Changing a minibinder against a Sporosarcina helix-turn-helix protein

The target is a helix-turn-helix type 11 domain-containing protein from unclassified Sporosarcina.

Target sequence: MTHYLTKHARFTNQIELHAAVHEHIDMHWRAINKTDRTVLELLHSCSVDYLAAHISHQEMQKKLKMSNSTVRRTLRKLEKLRIIQRIPFVKPELSGLGANIYVILPVAV

Starting binder sequence: DKEKIRKEIELIEKLMPKFAKELEEKLKERYEAGGAGAKKEMEDIAAHYGSFFATLEPMLKKLKEELKQ

Here is the predicted structure of the unmutated complex.
């Protein structure tokens, strides 16, 4: 019935998601550099089907040709700006090796 | 499922003029502020909004075609 990522969705459709990504970039125009925008846009593309992304840092590194430290630092920055939220994956036997769930957040009121 | 399509069309048709007005306001503000780099920053602002419209316009066209079927 419902995909496991759907319970984390913060939007009702991909159009709202796309508008939110646009507004996050606009609101943080001077704080977000090209690397930050590239990572956010990858997470956006991974989120179009279920409005949440499940992707490993290794996969991000490969797709974006970025180092592990760059990926981690960028994700931490996007979390601090409240653009994304990291959700711990609830299967502990996989969490230390596995992908994280990332949710793009609505723009704060 | 046609009701979902109609709601998505309505949303895009609301968002496109809203962001078009925002673009005009941001360009005017940047132009009036002036200074070195104004032209480049205005081009960057326009490119950012242009990429948003370039994604939604074909989506709107496709949704309207699906509604006819």

Every structure and binding change here is a computed prediction, and none was observed experimentally.

Do serine in place of the binder's Ala20 and tyrosine in place of its Phe52 affect binding at all?

Result: Yes, predicted binding is far weaker than for the parent sequence, meaning the best design so far. Ala20, in helix 1, has no steady target contact, while Phe52, in helix 2, packs against target His18, Ala19 and His22. An added hydroxyl may fit poorly there, but the variant has no reliable pose to show it.

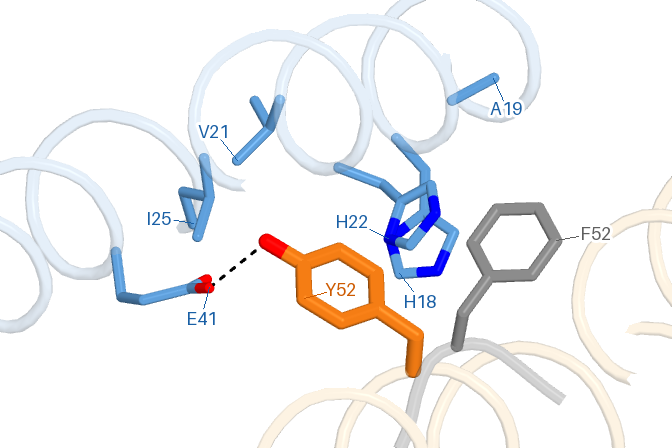
Tyrosine in place of Phe52 near target His18, Ala19 and His22, with the old side chain gray, the new one orange and target residues blue. Each close-up shows one of several predicted models, with close polar atoms joined by dashes; a bond that most other predictions lack is treated as absent in the text.

Consider serine in place of Leu11, histidine in place of Lys26 and isoleucine in place of Tyr49. Are they worth making?

Result: Probably not; predicted binding falls sharply. In helix 1, Leu11 touches target Ile15 and Lys26 forms a salt bridge with target Asp26; in helix 2, Tyr49 rests on target His22. The variant cannot be placed confidently, perhaps because it gives up a nonpolar contact, a dependable charge and an aromatic ring together.

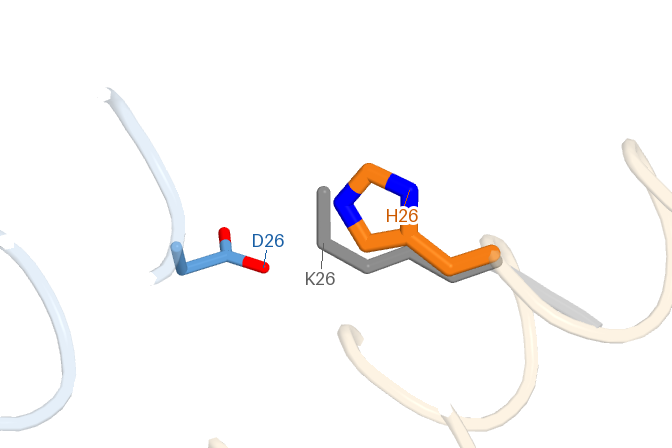
Histidine in place of Lys26 beside target Asp26, laid onto the parent's pose.

Do leucine in place of Phe19, asparagine in place of Tyr49 and aspartate in place of Phe52 damage the interface?

Result: Yes, modelled binding suffers greatly. Phe19, in helix 1, lies across target Ala19, His22 and Glu23, but leucine reaches only His22, which Asn49 hardly touches. Asp52 hydrogen-bonds to target His18 and His22, while binder His48 loses its hold on His22. New polar bonds seem a poor exchange for aromatic packing.

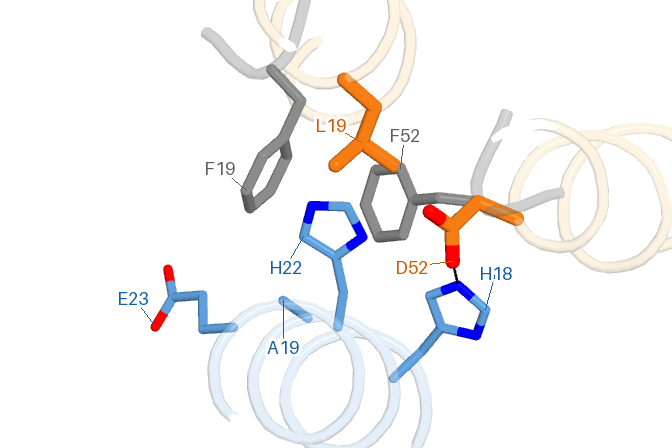
Aspartate in place of Phe52 and leucine in place of Phe19, with target His18, Ala19, His22 and Glu23.

Suppose arginine stands in place of Glu8, tyrosine in place of Phe19 and methionine in place of Ile45. Is this a poorer binder?

Result: No, it is predicted to be about as good, and the parent sequence stays. Arg8, in helix 1, still touches target Ile15. Tyr19 leaves target Ala19 but keeps His22 and Glu23, adding a hydrogen bond to the latter. Met45, in helix 2, only grazes target Trp29, where isoleucine packs. Small gains and losses may cancel.

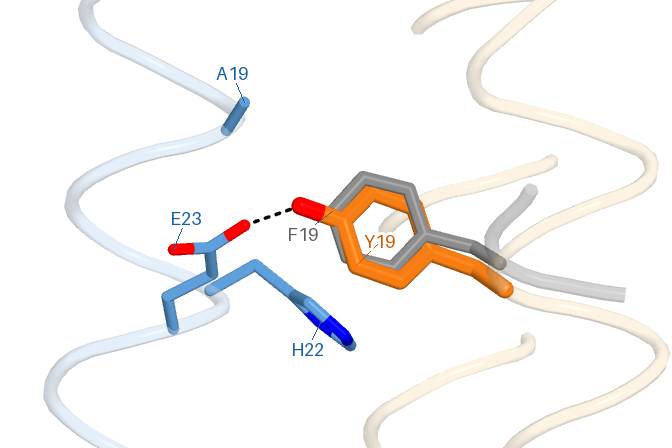
Tyrosine in place of Phe19, with target Ala19, His22 and Glu23.

True or false: with valine in place of Glu8 and phenylalanine in place of Leu11, the binder falls behind the parent sequence.

Result: True, it is predicted to bind far less well. Both original residues lie against target Ile15, and the variant finds no convincing pose. Branched valine is a weak helix former and phenylalanine may be too bulky, so nonpolar character alone seems insufficient.

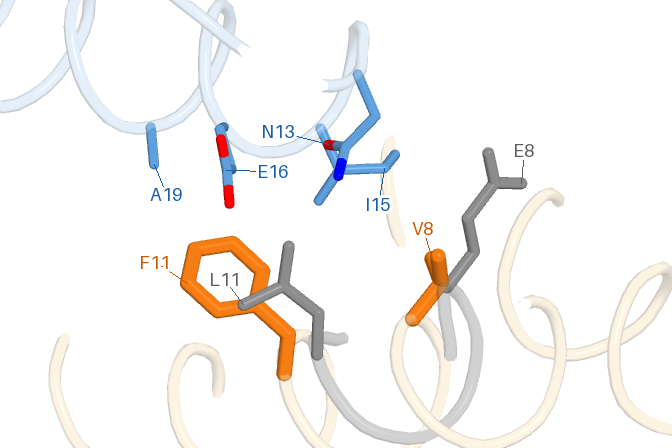
Phenylalanine in place of Leu11 and valine in place of Glu8, with target Asn13, Ile15, Glu16 and Ala19.

Is binding tighter or looser with asparagine in place of Leu11, histidine in place of Lys18, tyrosine in place of Phe19 and threonine in place of Met59?

Result: Much looser, by prediction, with no dependable pose. Met59, in helix 2, only brushes the target, and Tyr19 appears in the earlier neutral variant. Likelier causes lie in replacing Leu11 against target Ile15, or Lys18, in helix 1, which forms a salt bridge with target Glu23.

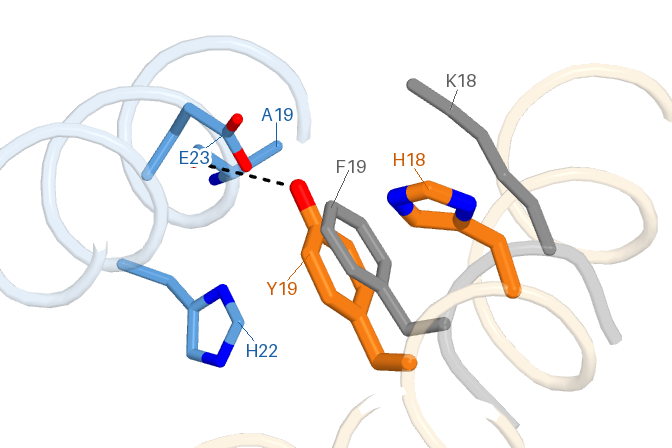
Tyrosine in place of Phe19 and histidine in place of Lys18, with target Ala19, His22 and Glu23.

Do arginine in place of Lys18, tyrosine in place of Lys26, isoleucine in place of Asp44 and histidine in place of Thr55 alter binding?

Result: Yes, they weaken predicted binding greatly. Arginine keeps its position positive, but tyrosine cannot form a salt bridge with target Asp26. In helix 2, Asp44 meets target Trp29 and Thr55 meets target His18, where a ring might crowd. With the pose uncertain, the cause stays open.

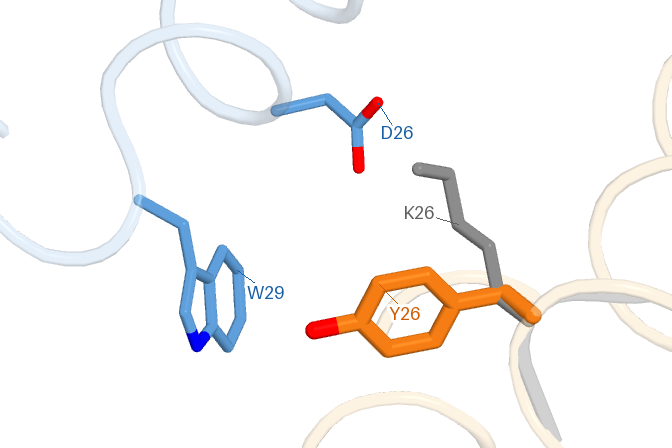
Tyrosine in place of Lys26 near target Asp26 and Trp29, laid onto the parent's pose.

Are valine in place of Leu15, alanine in place of Ile45 and glutamine in place of Leu56 worthwhile?

Result: Probably not; a large loss of binding is predicted. Leu15, in helix 1, touches target Ala19, while Ile45 and Leu56, in helix 2, touch target Trp29 and His18. Smaller or more polar side chains plausibly thin the packing along both helices, though no reliable pose emerges.

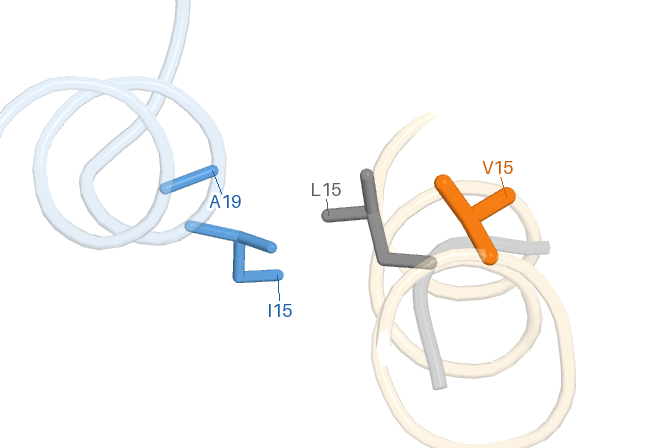
Valine in place of Leu15 near target Ile15 and Ala19, laid onto the parent's pose.

Do aspartate in place of Glu8 and leucine in place of Phe19 harm the interface?

Result: Yes, predicted binding suffers. Asp8 keeps target Ile15 and adds a hydrogen bond to Asn13 in a target loop, but Leu19 again reaches only target His22. Nearby contacts shift, and binder His48 loses its bond to the His22 backbone, suggesting that leucine cannot fill the ring's role.

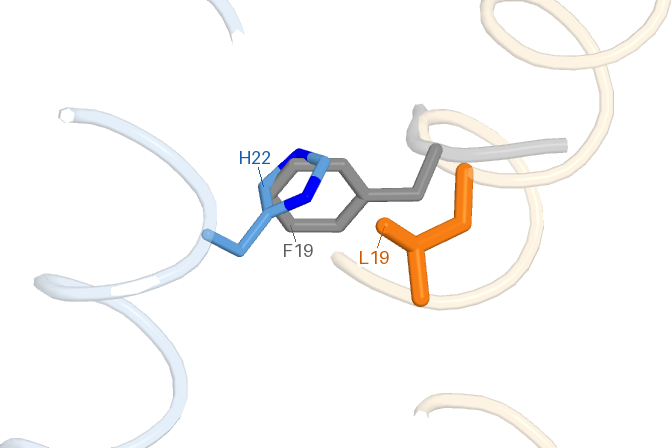
Leucine in place of Phe19 beside target His22, with the old binder laid onto the new pose.

Suppose serine stands in place of Ile12 and lysine in place of Leu15. Does the design become a poorer binder?

Result: Yes, a far poorer one in the prediction, lacking a trustworthy pose. These helix 1 residues cover target Ile15 and Ala19 respectively. Such nonpolar side chains offer no partner for a hydroxyl or a charge, which may explain the loss.

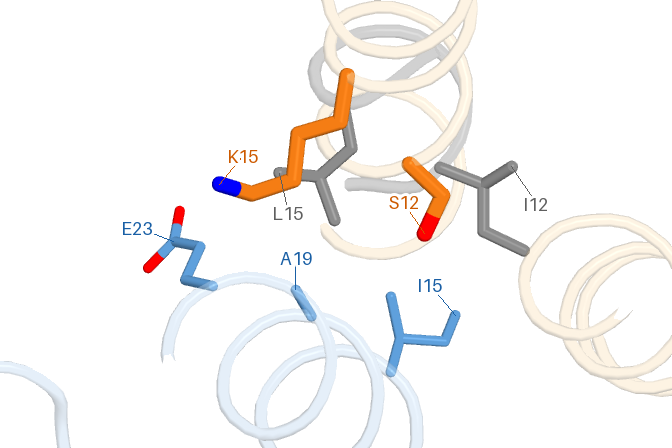
Lysine in place of Leu15 and serine in place of Ile12, with target Ile15, Ala19 and Glu23.

True or false: with histidine in place of Phe19 and asparagine in place of Leu56, the binder holds the target less well.

Result: True, predicted binding is far weaker and the pose is uncertain. Both changes put smaller, polar groups where nonpolar ones meet the target helix carrying His18 and His22. Histidine is still aromatic, but may be too small or polar a substitute.

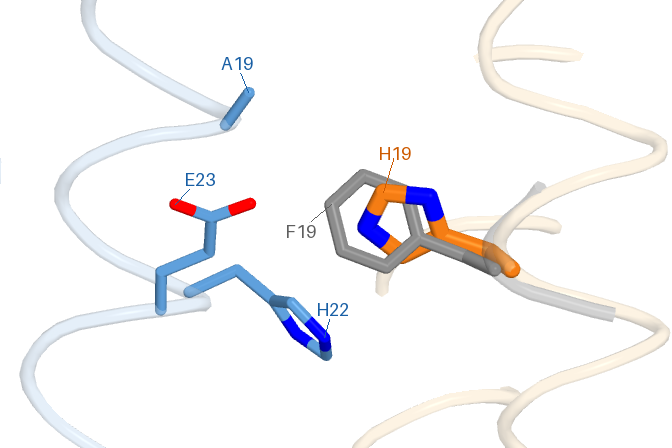
Histidine in place of Phe19 near target Ala19, His22 and Glu23, laid onto the parent's pose.

Is binding tighter or looser with glutamate in place of Asp44, alanine in place of Ile45 and glutamine in place of Phe52?

Result: Far looser, as computed. Ala45 still touches target Trp29, though Glu44 scarcely does. Gln52 hydrogen-bonds to target His18 and keeps His22, but gives up packing on His18 and Ala19. Binder Phe19 loses contacts too, and binder His48 its backbone bond, so Phe52 may help seat its neighbours.

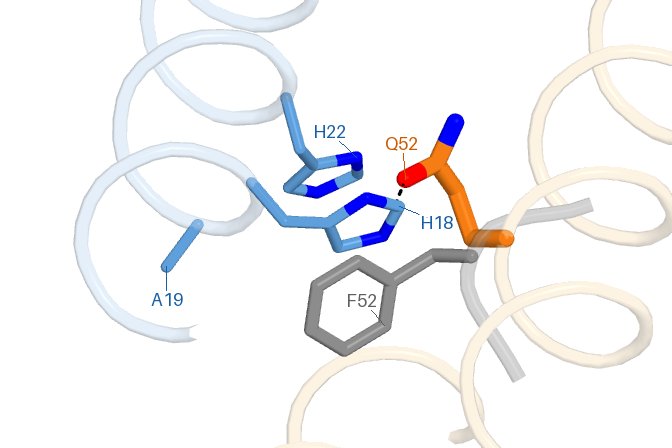
Glutamine in place of Phe52, with target His18, Ala19 and His22.

Do glutamine in place of Glu22 and lysine in place of Ser51 do anything to binding?

Result: Yes, they strengthen predicted binding, and this variant becomes the parent sequence. Glu22, in helix 1, sits close to the like charges of target Glu23 and Asp26; neutral glutamine hydrogen-bonds to Asp26 instead. Ser51, in helix 2, just grazes target Arg37, whereas lysine forms a salt bridge with target Glu41. Binder Tyr49 also gains contact with Asp26. Both changes suit an acidic surface, so their shares are unknown.

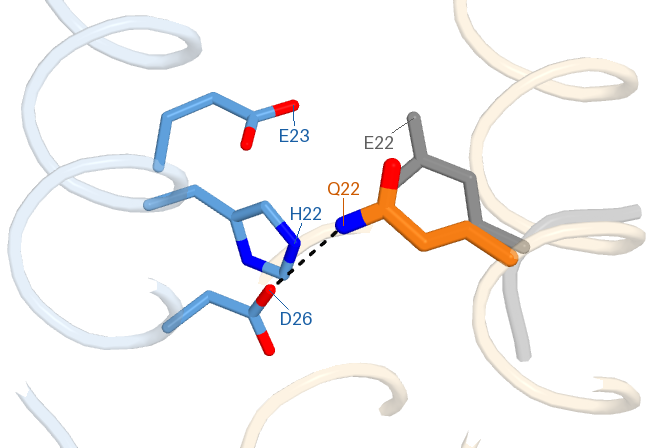
Glutamine in place of Glu22, with target His22, Glu23 and Asp26.

Consider glutamine in place of Glu8, lysine in place of Ala20, arginine in place of Lys26 and glutamate in place of Asp44. Are they worth making?

Result: Probably, yes; a gain in binding is predicted, and all four enter the parent sequence. Gln8 still touches target Ile15, Arg26 keeps the salt bridge with target Asp26, Glu44 packs on target Trp29, and Lys20 has no steady target partner. These contacts do not explain the gain, though a more positive binder may suit the acidic patch.

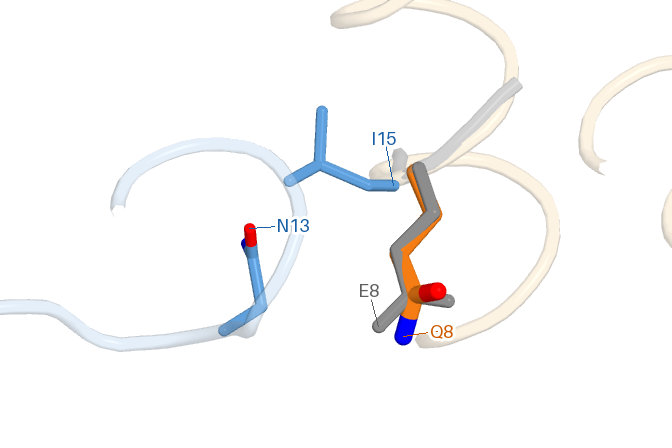
Glutamine in place of Glu8, with target Asn13 and Ile15.

Do glutamate in place of Leu11, aspartate in place of the binder's Glu41 and isoleucine in place of Glu44 damage the interface?

Result: Yes, predicted binding suffers badly. Glu11 keeps target Ile15 and hydrogen-bonds to target Asn13, but brings a negative charge near target Glu16. Binder Glu41, in helix 2, has a hydrogen bond to target Trp29 and a salt bridge with target Arg30; the shorter aspartate keeps neither. Ile44 still packs on Trp29, so the other changes are likelier causes.

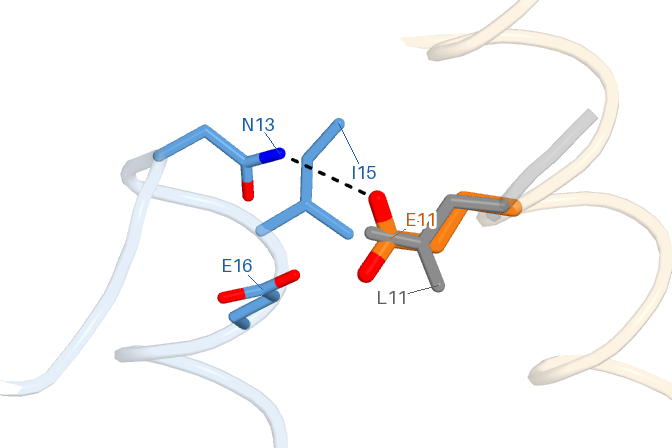
Glutamate in place of Leu11, with target Asn13, Ile15 and Glu16.

Suppose isoleucine stands in place of Met16, alanine in place of Glu29 and glycine in place of Thr55. Is this a poorer binder?

Result: No, it is predicted to be better, and it becomes the parent sequence. Positions 16 and 29, in helix 1, have no steady target contact before or after. Gly55 hardly touches target His18, but the binder's Phe52 backbone now hydrogen-bonds to that histidine and Met59 packs against it, while Leu15 leaves target Ala19. Removing threonine may let helix 2 settle closer, although glycine is not tested alone.

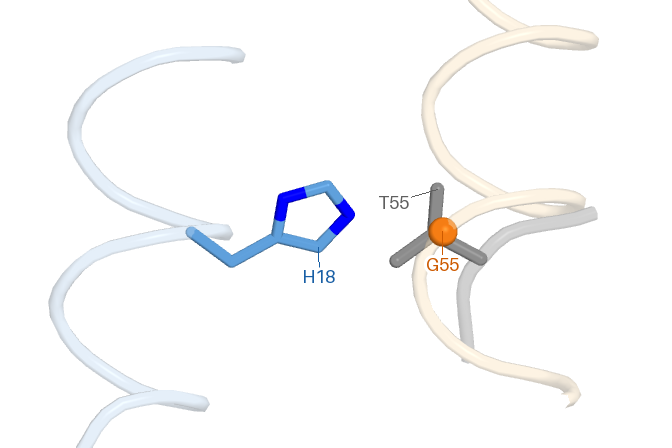
Glycine in place of Thr55 beside target His18.

True or false: with leucine in place of Phe19 and leucine in place of Arg26, the binder no longer matches the parent sequence.

Result: True, it is predicted to bind much less well. Leu19 keeps target His22 but loses Glu23. Leu26 cannot form the salt bridge with target Asp26, and binder Gln22 and Tyr49 lose that aspartate too, suggesting that these contacts support one another.

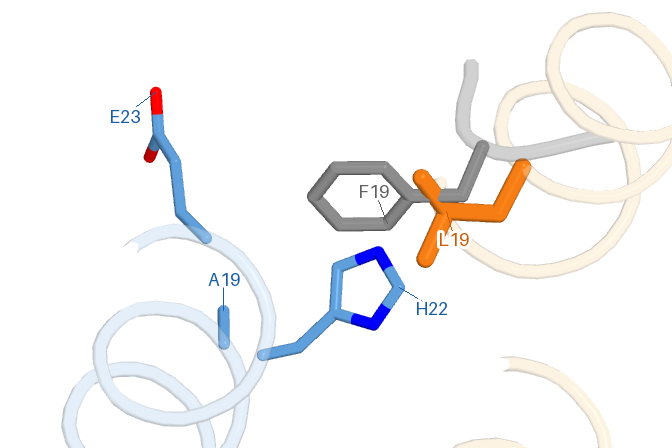
Leucine in place of Phe19, with target Ala19, His22 and Glu23.

The best design overall is the last parent sequence, with a confidently modelled interface and far better predicted binding than the start. It carries Gln8, Ile16, Lys20, Gln22, Arg26, Ala29, Glu44, Lys51 and Gly55.

Final binder sequence: DKEKIRKQIELIEKLIPKFKKQLEERLKARYEAGGAGAKKEMEEIAAHYGKFFAGLEPMLKKLKEELKQ

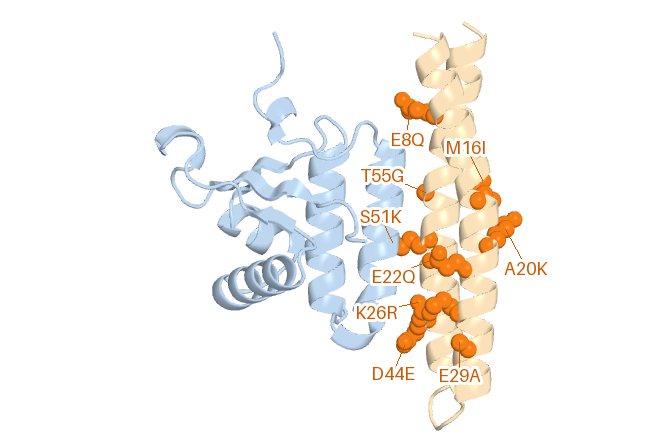
The final complex, with the target pale blue, the binder pale orange and side chains that differ from the start as orange spheres.

Since changes always come in groups, the lessons for single positions are inferences. The predictions favor an aromatic centre around target His22: binder Phe19 (tyrosine may serve), His48, Tyr49 and Phe52. His48's bond to the His22 backbone disappears in several weaker variants. They also favor nonpolar side chains around this centre, with binder Leu11 and Ile12 on target Ile15, Leu56 and Met59 on target His18, and Ile45 on target Trp29. Little bulk at binder position 55 may help.

Around the edge, the predictions favor complementary charge: binder Lys18, Arg26 and Lys51 facing target Glu23, Asp26 and Glu41 respectively, neutral Gln22 bonding to target Asp26, and the binder's long Glu41 reaching target Trp29 and Arg30. They weigh against placing acids beside the target's acids, removing the positive charge at position 26, shrinking Phe19, and trading nonpolar packing for polar side chains, even when new hydrogen bonds appear.